# Mutating a nanobody against a DUF6455 domain-containing protein

The binder covers a mostly helical surface of its target, a DUF6455 domain-containing protein from Rhodobacterales. Aromatic and aliphatic side chains form a hydrophobic patch there, accompanied by charged and polar residues on the helices and loops. All structures and statements about binding come from computation, and none from experiment.

Target sequence: MHSLGNPIKHFWLVQDMARSTGVDLAQARRDGRLSPEDWSAMVTRCRGCQWTEGCEHWLDANKQGADAEVPPGCANRAVFDRLRETV

Starting nanobody (VHH): QVKLEESGGGSVQAGGSLRLSCAASGHISSDYAMGWFRQVPGKEREGVARIISVDGSTWYADSVRDRFTISQDNAKNTVYLQMNSLKLEDTAIYYCTLLQGLDEEGLIFEMVWGQGTQVTVSS

The predicted pose of the binder on its target:
Amino acid sequence: MHSLGNPIKHFWLVQDMARSTGVDLAQARRDGRLSPEDWSAMVTRCRGCQWTEGCEHWLDANKQGADAEVPPGCANRAVFDRLRETV
Amino acid sequence: QVKLEESGGGSVQAGGSLRLSCAASGHISSDYAMGWFRQVPGKEREGVARIISVDGSTWYADSVRDRFTISQDNAKNTVYLQMNSLKLEDTAIYYCTLLQGLDEEGLIFEMVWGQGTQVTVSS
Repeated sequence: MHSLGNPIKHFWLVQDMARSTGVDLAQARRDGRLSPEDWSAMVTRCRGCQWTEGCEHWLDANKQGADAEVPPGCANRAVFDRLRETV
Repeated sequence: QVKLEESGGGSVQAGGSLRLSCAASGHISSDYAMGWFRQVPGKEREGVARIISVDGSTWYADSVRDRFTISQDNAKNTVYLQMNSLKLEDTAIYYCTLLQGLDEEGLIFEMVWGQGTQVTVSS
């Protein structure tokens, strides 16, 4: 079964991951580092992720900070790593 | 158009409780998230709590965990925030929010904000 995950749930999973890893998505958009197409792809990629349960557990464990390293299981790891490096 | 009707704010002494309500009306899908952000004037808004309509899953900011409880009444498209053990730092304007999708492909989202409800905690 490979239907896409719920768009509302995954919207927030992306936002929560950004917060926990210190990525300011709004600033990235203002700076031109995250296009509307990049954003849409992030949510869609997250909706297709095979690691959603692990992501949720990781986010729960890391909700206190904003400096965590992007977990290797995150489908958006490359994007988050790029945005963290170009601040 | 979606409208959010907020209620339940006010003043309370530290250690007290308040219950916020937010009712959504208008063109609302069955799949949405509702919750609250709060803002101290001069600071950025921060997320407080949210609940996803279809599965009831919740999220809480660490600063309110174990003190605040979000719940929903899906028949009324209404969410409630029970705020217990209130602290001075909980003083803020609380904004109800609703997030829903606008397209079938899941590419376009709408975030609706309420007008805000003042919560003031005094010693």

Residues are numbered sequentially along each chain, without an antibody scheme. In the starting model, the binder's F37, R50, L99 and M111 gather around target W12, while its F109 lies against target P7, I8, F11 and V43. Each round mutates the current lead, initially this design, and is compared with it.

## Round 1: Y32F, A33F, G106N

These mutations are predicted to be severely damaging. The original residues only graze the target: in CDR1, Y32 is near target I8 and A33 near I8 and W12, while G106 in CDR3 is near target P7 and R47. The variant has no reliable pose. A ring at position 33 may crowd W12, but the three effects cannot be separated.

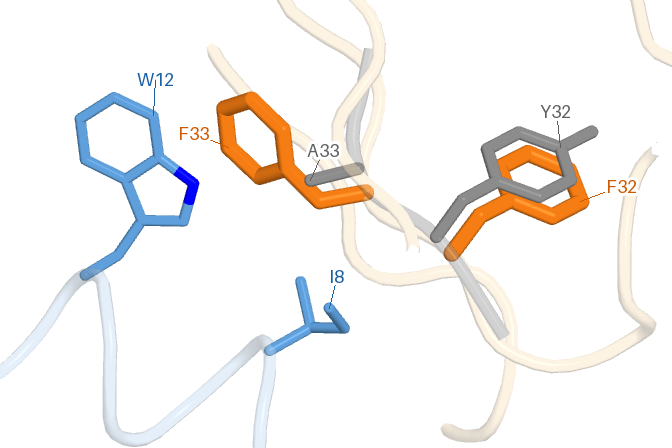
Binder mutations A33F and Y32F beside target I8 and W12, with old side chains gray, new ones orange and target residues blue. Only one of the repeated predictions is pictured each time, with dashes for its possible hydrogen bonds; a bond that most other predictions lack is treated as absent in the text.

## Round 2: R50L, E105S

The modelled interaction gets much weaker. In the current lead, R50 of CDR2 rests on target W12 and forms a salt bridge with target D16, and E105 of CDR3 has a backbone hydrogen bond with target R47. Leucine cannot form that salt bridge, which may help explain why the variant finds no dependable placement, although E105S could contribute.

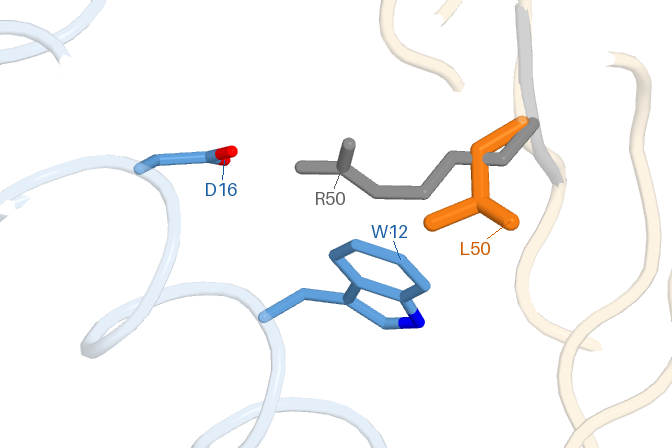
R50L near target W12 and D16, with the variant laid onto the earlier design's pose.

## Round 3: R50Y, I52P, G106S

This combination is predicted to be highly damaging, and its pose is uncertain. Tyrosine also lacks the charge that pairs R50 with target D16. Proline replaces a CDR2 side chain lying against target K9 and constrains the backbone, while serine reduces flexibility at 106. Any of these could be responsible.

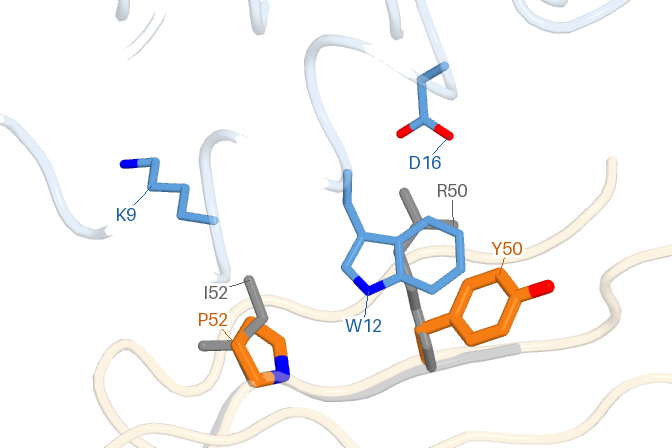
R50Y and I52P near target K9, W12 and D16, with the variant superposed on the earlier design's pose.

## Round 4: I52L

With I52L the modelled interaction gets stronger, and the variant becomes the current lead. Both side chains sit against target K9, so the contacts do not explain the gain. Leucine branches farther from the backbone and may fit the lysine's hydrocarbon stem better.

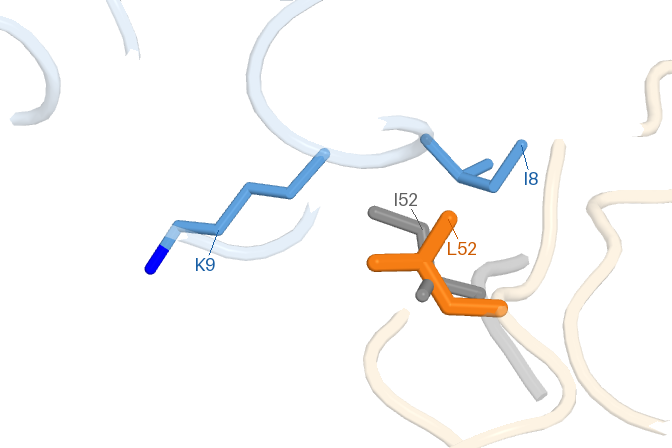
I52L beside target I8 and K9.

## Round 5: D31G

D31G is predicted to be very damaging. The binder's D31, in CDR1, hydrogen-bonds to N6 in a target loop. Glycine removes the side chain and loosens the backbone, and the model no longer settles on a pose.

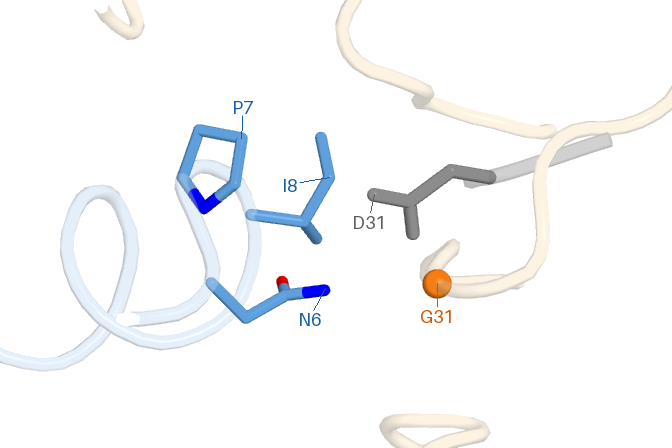
D31G beside target N6, P7 and I8.

## Round 6: D31H

Histidine at position 31 makes the modelled interaction far weaker, again without a trustworthy pose. It can form hydrogen bonds, but is larger than aspartate and lacks its negative charge. Polarity alone therefore seems insufficient opposite target N6.

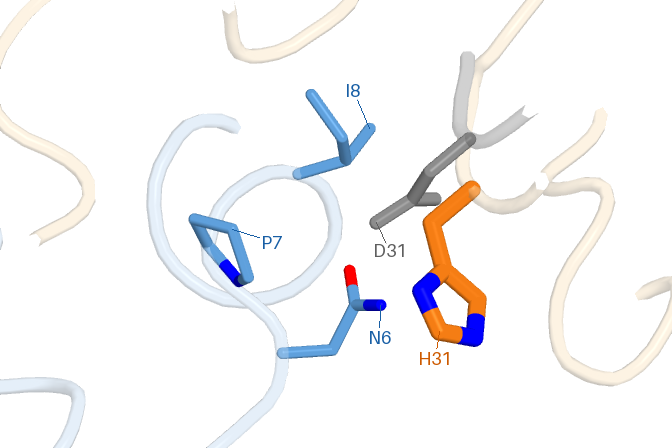
D31H with target N6, P7 and I8.

## Round 7: W59Y

W59Y is predicted to be tolerated, with no clear gain, and is not kept. The CDR2 tryptophan brushes target D16 and K63, and tyrosine brushes these and target R19. Such light contact plausibly accommodates either ring.

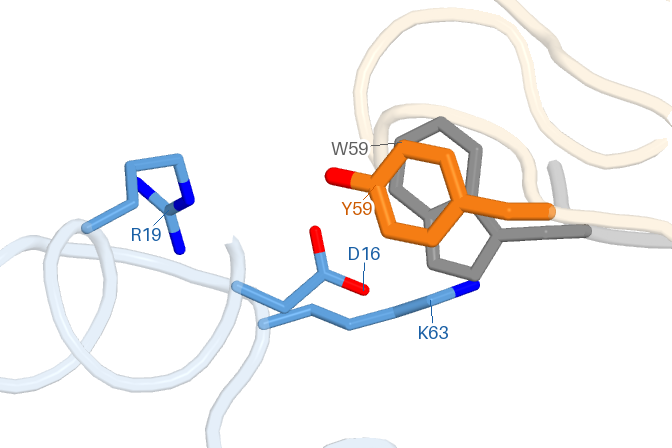
W59Y near target D16, R19 and K63.

## Round 8: D31N, F109I

The pair is predicted to be severely damaging, leaving no credible pose. Asparagine keeps the size of D31 but removes its charge near target N6. Isoleucine replaces the CDR3 ring that spans target P7, I8, F11 and V43, and may cover them less fully. Either mutation could account for the loss.

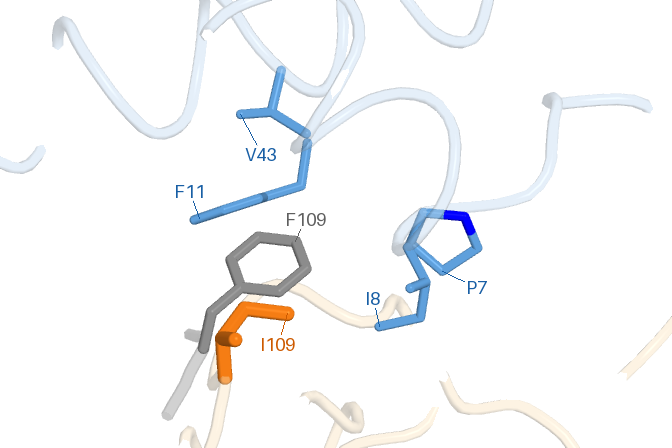
F109I beside target P7, I8, F11 and V43.

## Round 9: Y32D, G106D, F109N

Here the modelled interaction gets much weaker. The variant cannot be placed with confidence. Asparagine would bring a polar amide to the hydrophobic patch covered by F109, and the aspartates add charge at positions near target I8 and P7. These mismatches are plausible, but individually untested here.

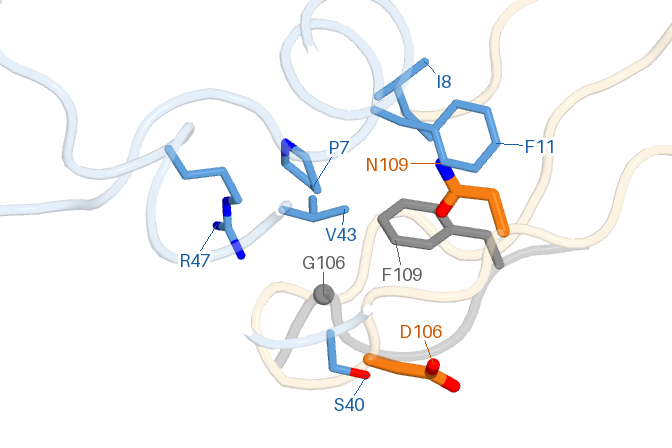
F109N and G106D near target P7, I8, F11, S40, V43 and R47, with the variant laid onto the earlier design's pose.

## Round 10: Y32D, L52I

These two mutations are predicted to be highly damaging. L52I restores the original residue against target K9, so the variant is simply the starting design plus Y32D. The start has a defined pose and this variant does not, which implicates Y32D. Because Y32 only skims target I8, its role may be to support the shape of CDR1.

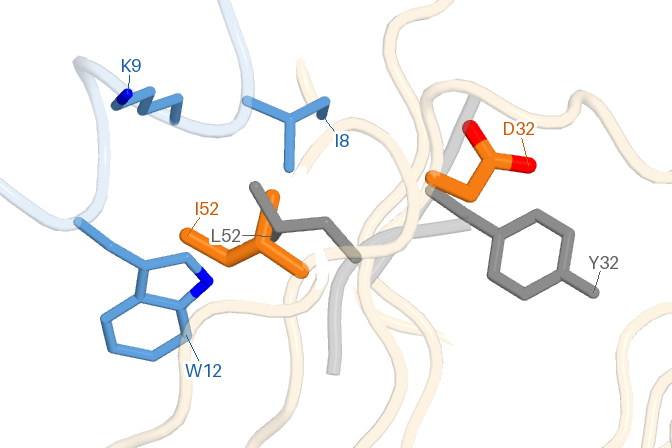
L52I and Y32D near target I8, K9 and W12.

## Round 11: A33S, S57T

This pair is predicted to be advantageous, and both mutations enter the current lead. Where A33 only grazes target I8 and W12, serine hydrogen-bonds to W12, adding a polar partner with little extra bulk. Position 57 in CDR2 has no persistent target contact before or after. The new bond is a plausible explanation, though neither mutation is tested alone.

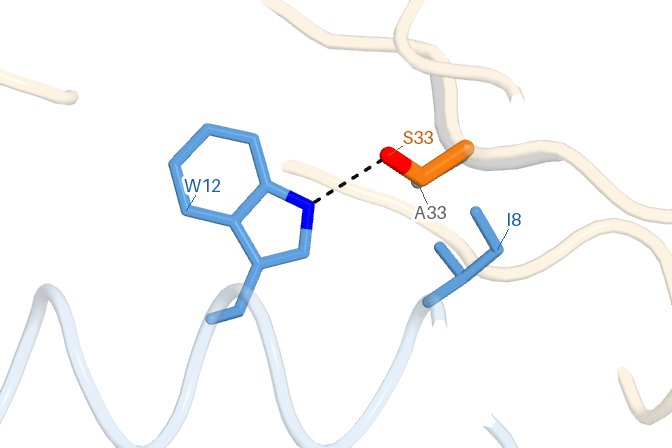
A33S beside target I8 and W12.

## Round 12: V54I, G106R

The modelled interaction stays about the same, so the current lead stands. Either CDR2 residue at 54 lightly touches target N6. R106 makes a backbone hydrogen bond with target S40, and binder L107 gains packing against target V43 and T44. However, the binder's E105 loses its bond with target R47, and its F109 leaves V43. The gains and losses may cancel.

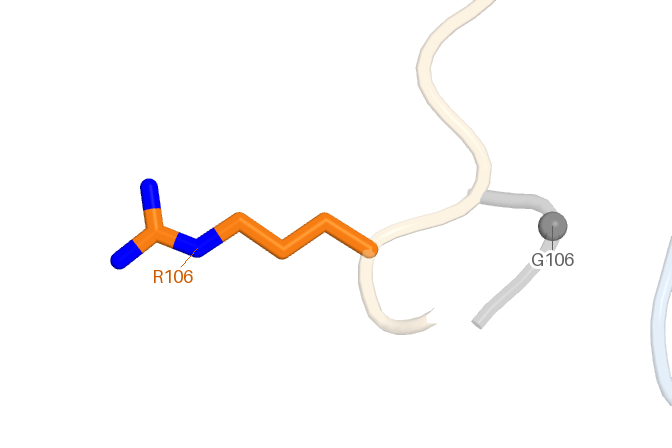
G106R, with the old binder laid onto the new pose and no target residue close enough to draw.

## Round 13: V54I

Alone, V54I is predicted to be tolerated but neutral, and it is not retained. Isoleucine, like valine, only skims target N6, so its extra carbon apparently finds little to rest on.

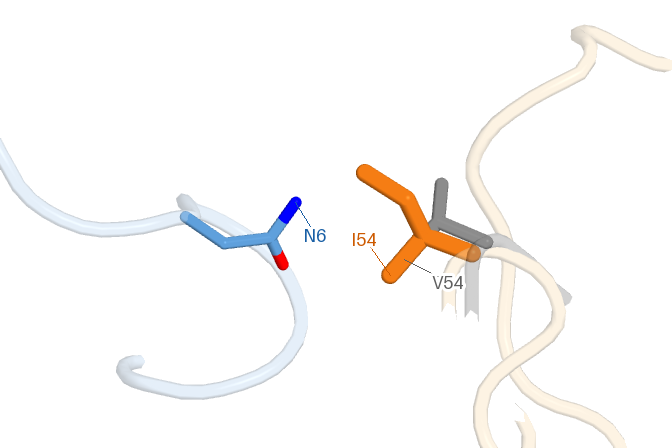
V54I near target N6.

## Round 14: V54I, G106R, I108V

Together these leave the modelled interaction essentially unchanged, and none is adopted. I54 still grazes target N6, and CDR3 position 108 has no lasting target contact with either residue. R106 again has a backbone bond with target S40, while binder L107 gains target V43 and binder E105 loses target R47. Shortening residue 108 appears to matter little.

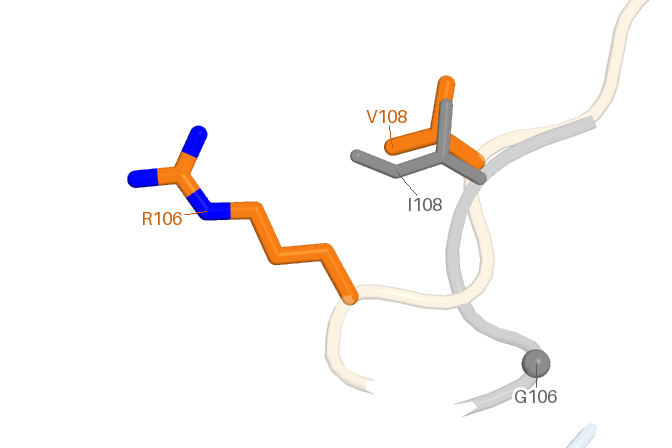
G106R and I108V, with the old binder superposed on the new pose and no target residue within drawing range.

## Round 15: M111R

M111R is predicted to be damaging and is discarded. In the current lead, this CDR3 methionine nestles against target F11 and W12. Arginine keeps only W12, and binder L107 also loses its packing on target S40. A charged tip probably suits this aromatic surface less well than methionine's flexible, nonpolar chain.

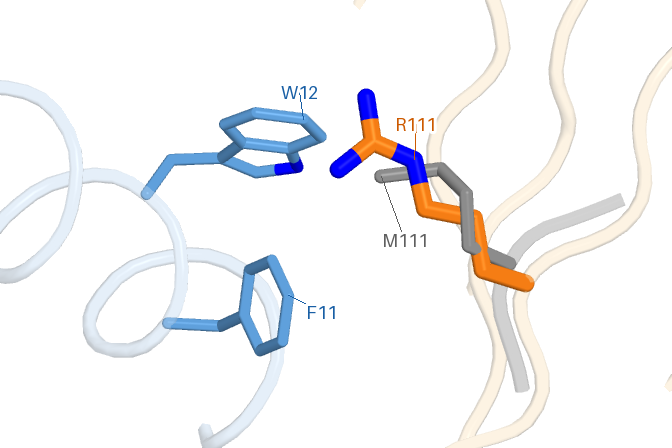
M111R beside target F11 and W12.

## Round 16: G106R

By itself, G106R is predicted to be tolerated without benefit, and the current lead remains. The backbone bond with target S40 returns. Target R47 exchanges its bond with binder E105 for a salt bridge with binder E104, and target V43 exchanges binder F109 for L107. CDR3 seems to redistribute its contacts without improving the fit.

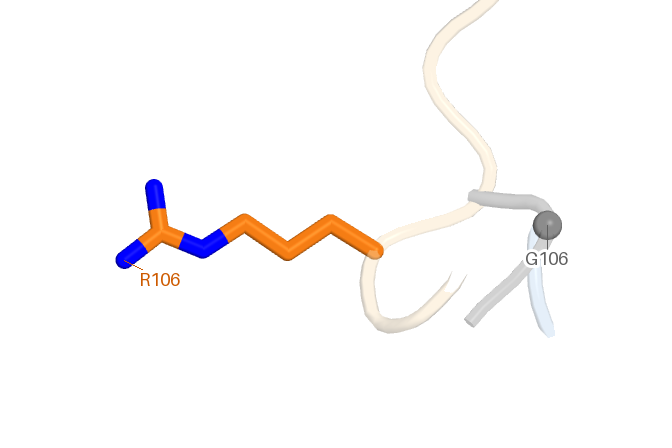
G106R, with the old binder overlaid on the new pose and no target residue near enough to show.

## Round 17: G101L, G106R, I108V

With these mutations the modelled interaction gets stronger, and all three are kept. G101 in CDR3 only brushes target I8, whereas leucine lies against target P7, extending the hydrophobic coverage. R106 now merely grazes target S40, and V108 makes no stable target contact. Binder L107 gains target V43, and binder E105 loses its bond with target R47. Since G106R and I108V appear in earlier neutral variants, G101L is the likeliest source of the gain, though it may depend on its companions.

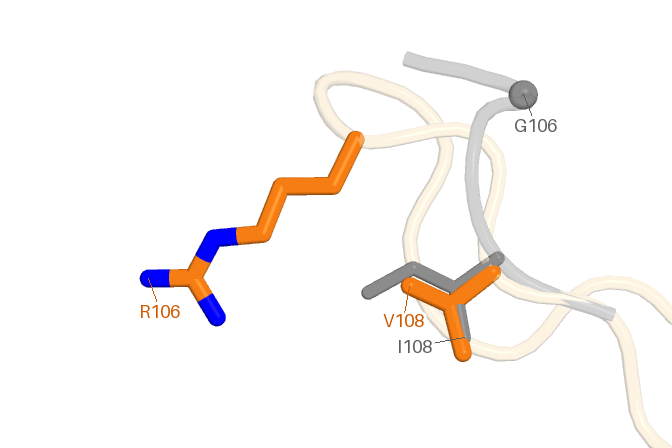
G106R and I108V, with the old binder laid onto the new pose and no target residue close enough to appear.

## The final design

The best design overall carries A33S, I52L, S57T, G101L, G106R and I108V. Its modelled interaction is much stronger than that of the start, and its predicted interface is moderately confident.

Final sequence: QVKLEESGGGSVQAGGSLRLSCAASGHISSDYSMGWFRQVPGKEREGVARILSVDGTTWYADSVRDRFTISQDNAKNTVYLQMNSLKLEDTAIYYCTLLQLLDEERLVFEMVWGQGTQVTVSS

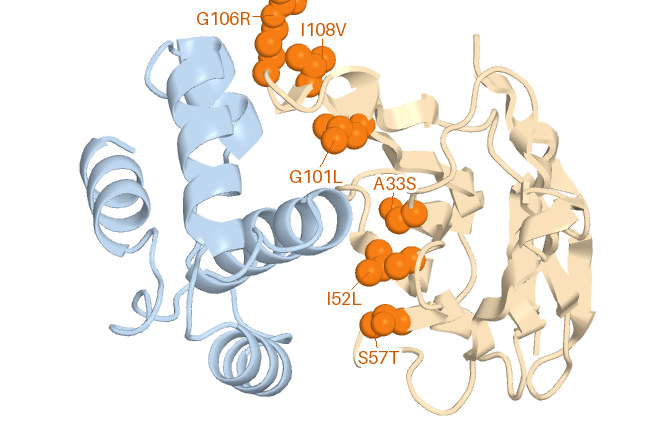
The final complex, with the target pale blue, the binder pale orange and side chains that differ from the start as orange spheres.

## What this target asks of a binder

The predictions favor nonpolar coverage of target P7, I8, F11, W12 and V43, supplied by the binder's L99, L101, L107, F109 and M111, with framework F37 also against W12. At binder position 52, leucine is preferred to isoleucine opposite target K9.

Around this patch, the models favor particular polar partners: aspartate at 31 for target N6, a small hydroxyl at 33 for target W12, and arginine at 50 for W12 and D16. The evidence for positions 33, 50, 101 and 109 comes only from combined mutations. Binder W59, Y60 and D62 also engage target K63, with D62 reaching Q64, although it sits near the like-charged target D60.

The predictions argue against replacing D31, putting aspartate at 32 or placing arginine at 111, and suggest caution in removing the charge at 50 or the ring at 109. The substitutions tried at 54, 59 and 108, like arginine alone at 106, appear tolerated but offer no clear predicted gain of their own.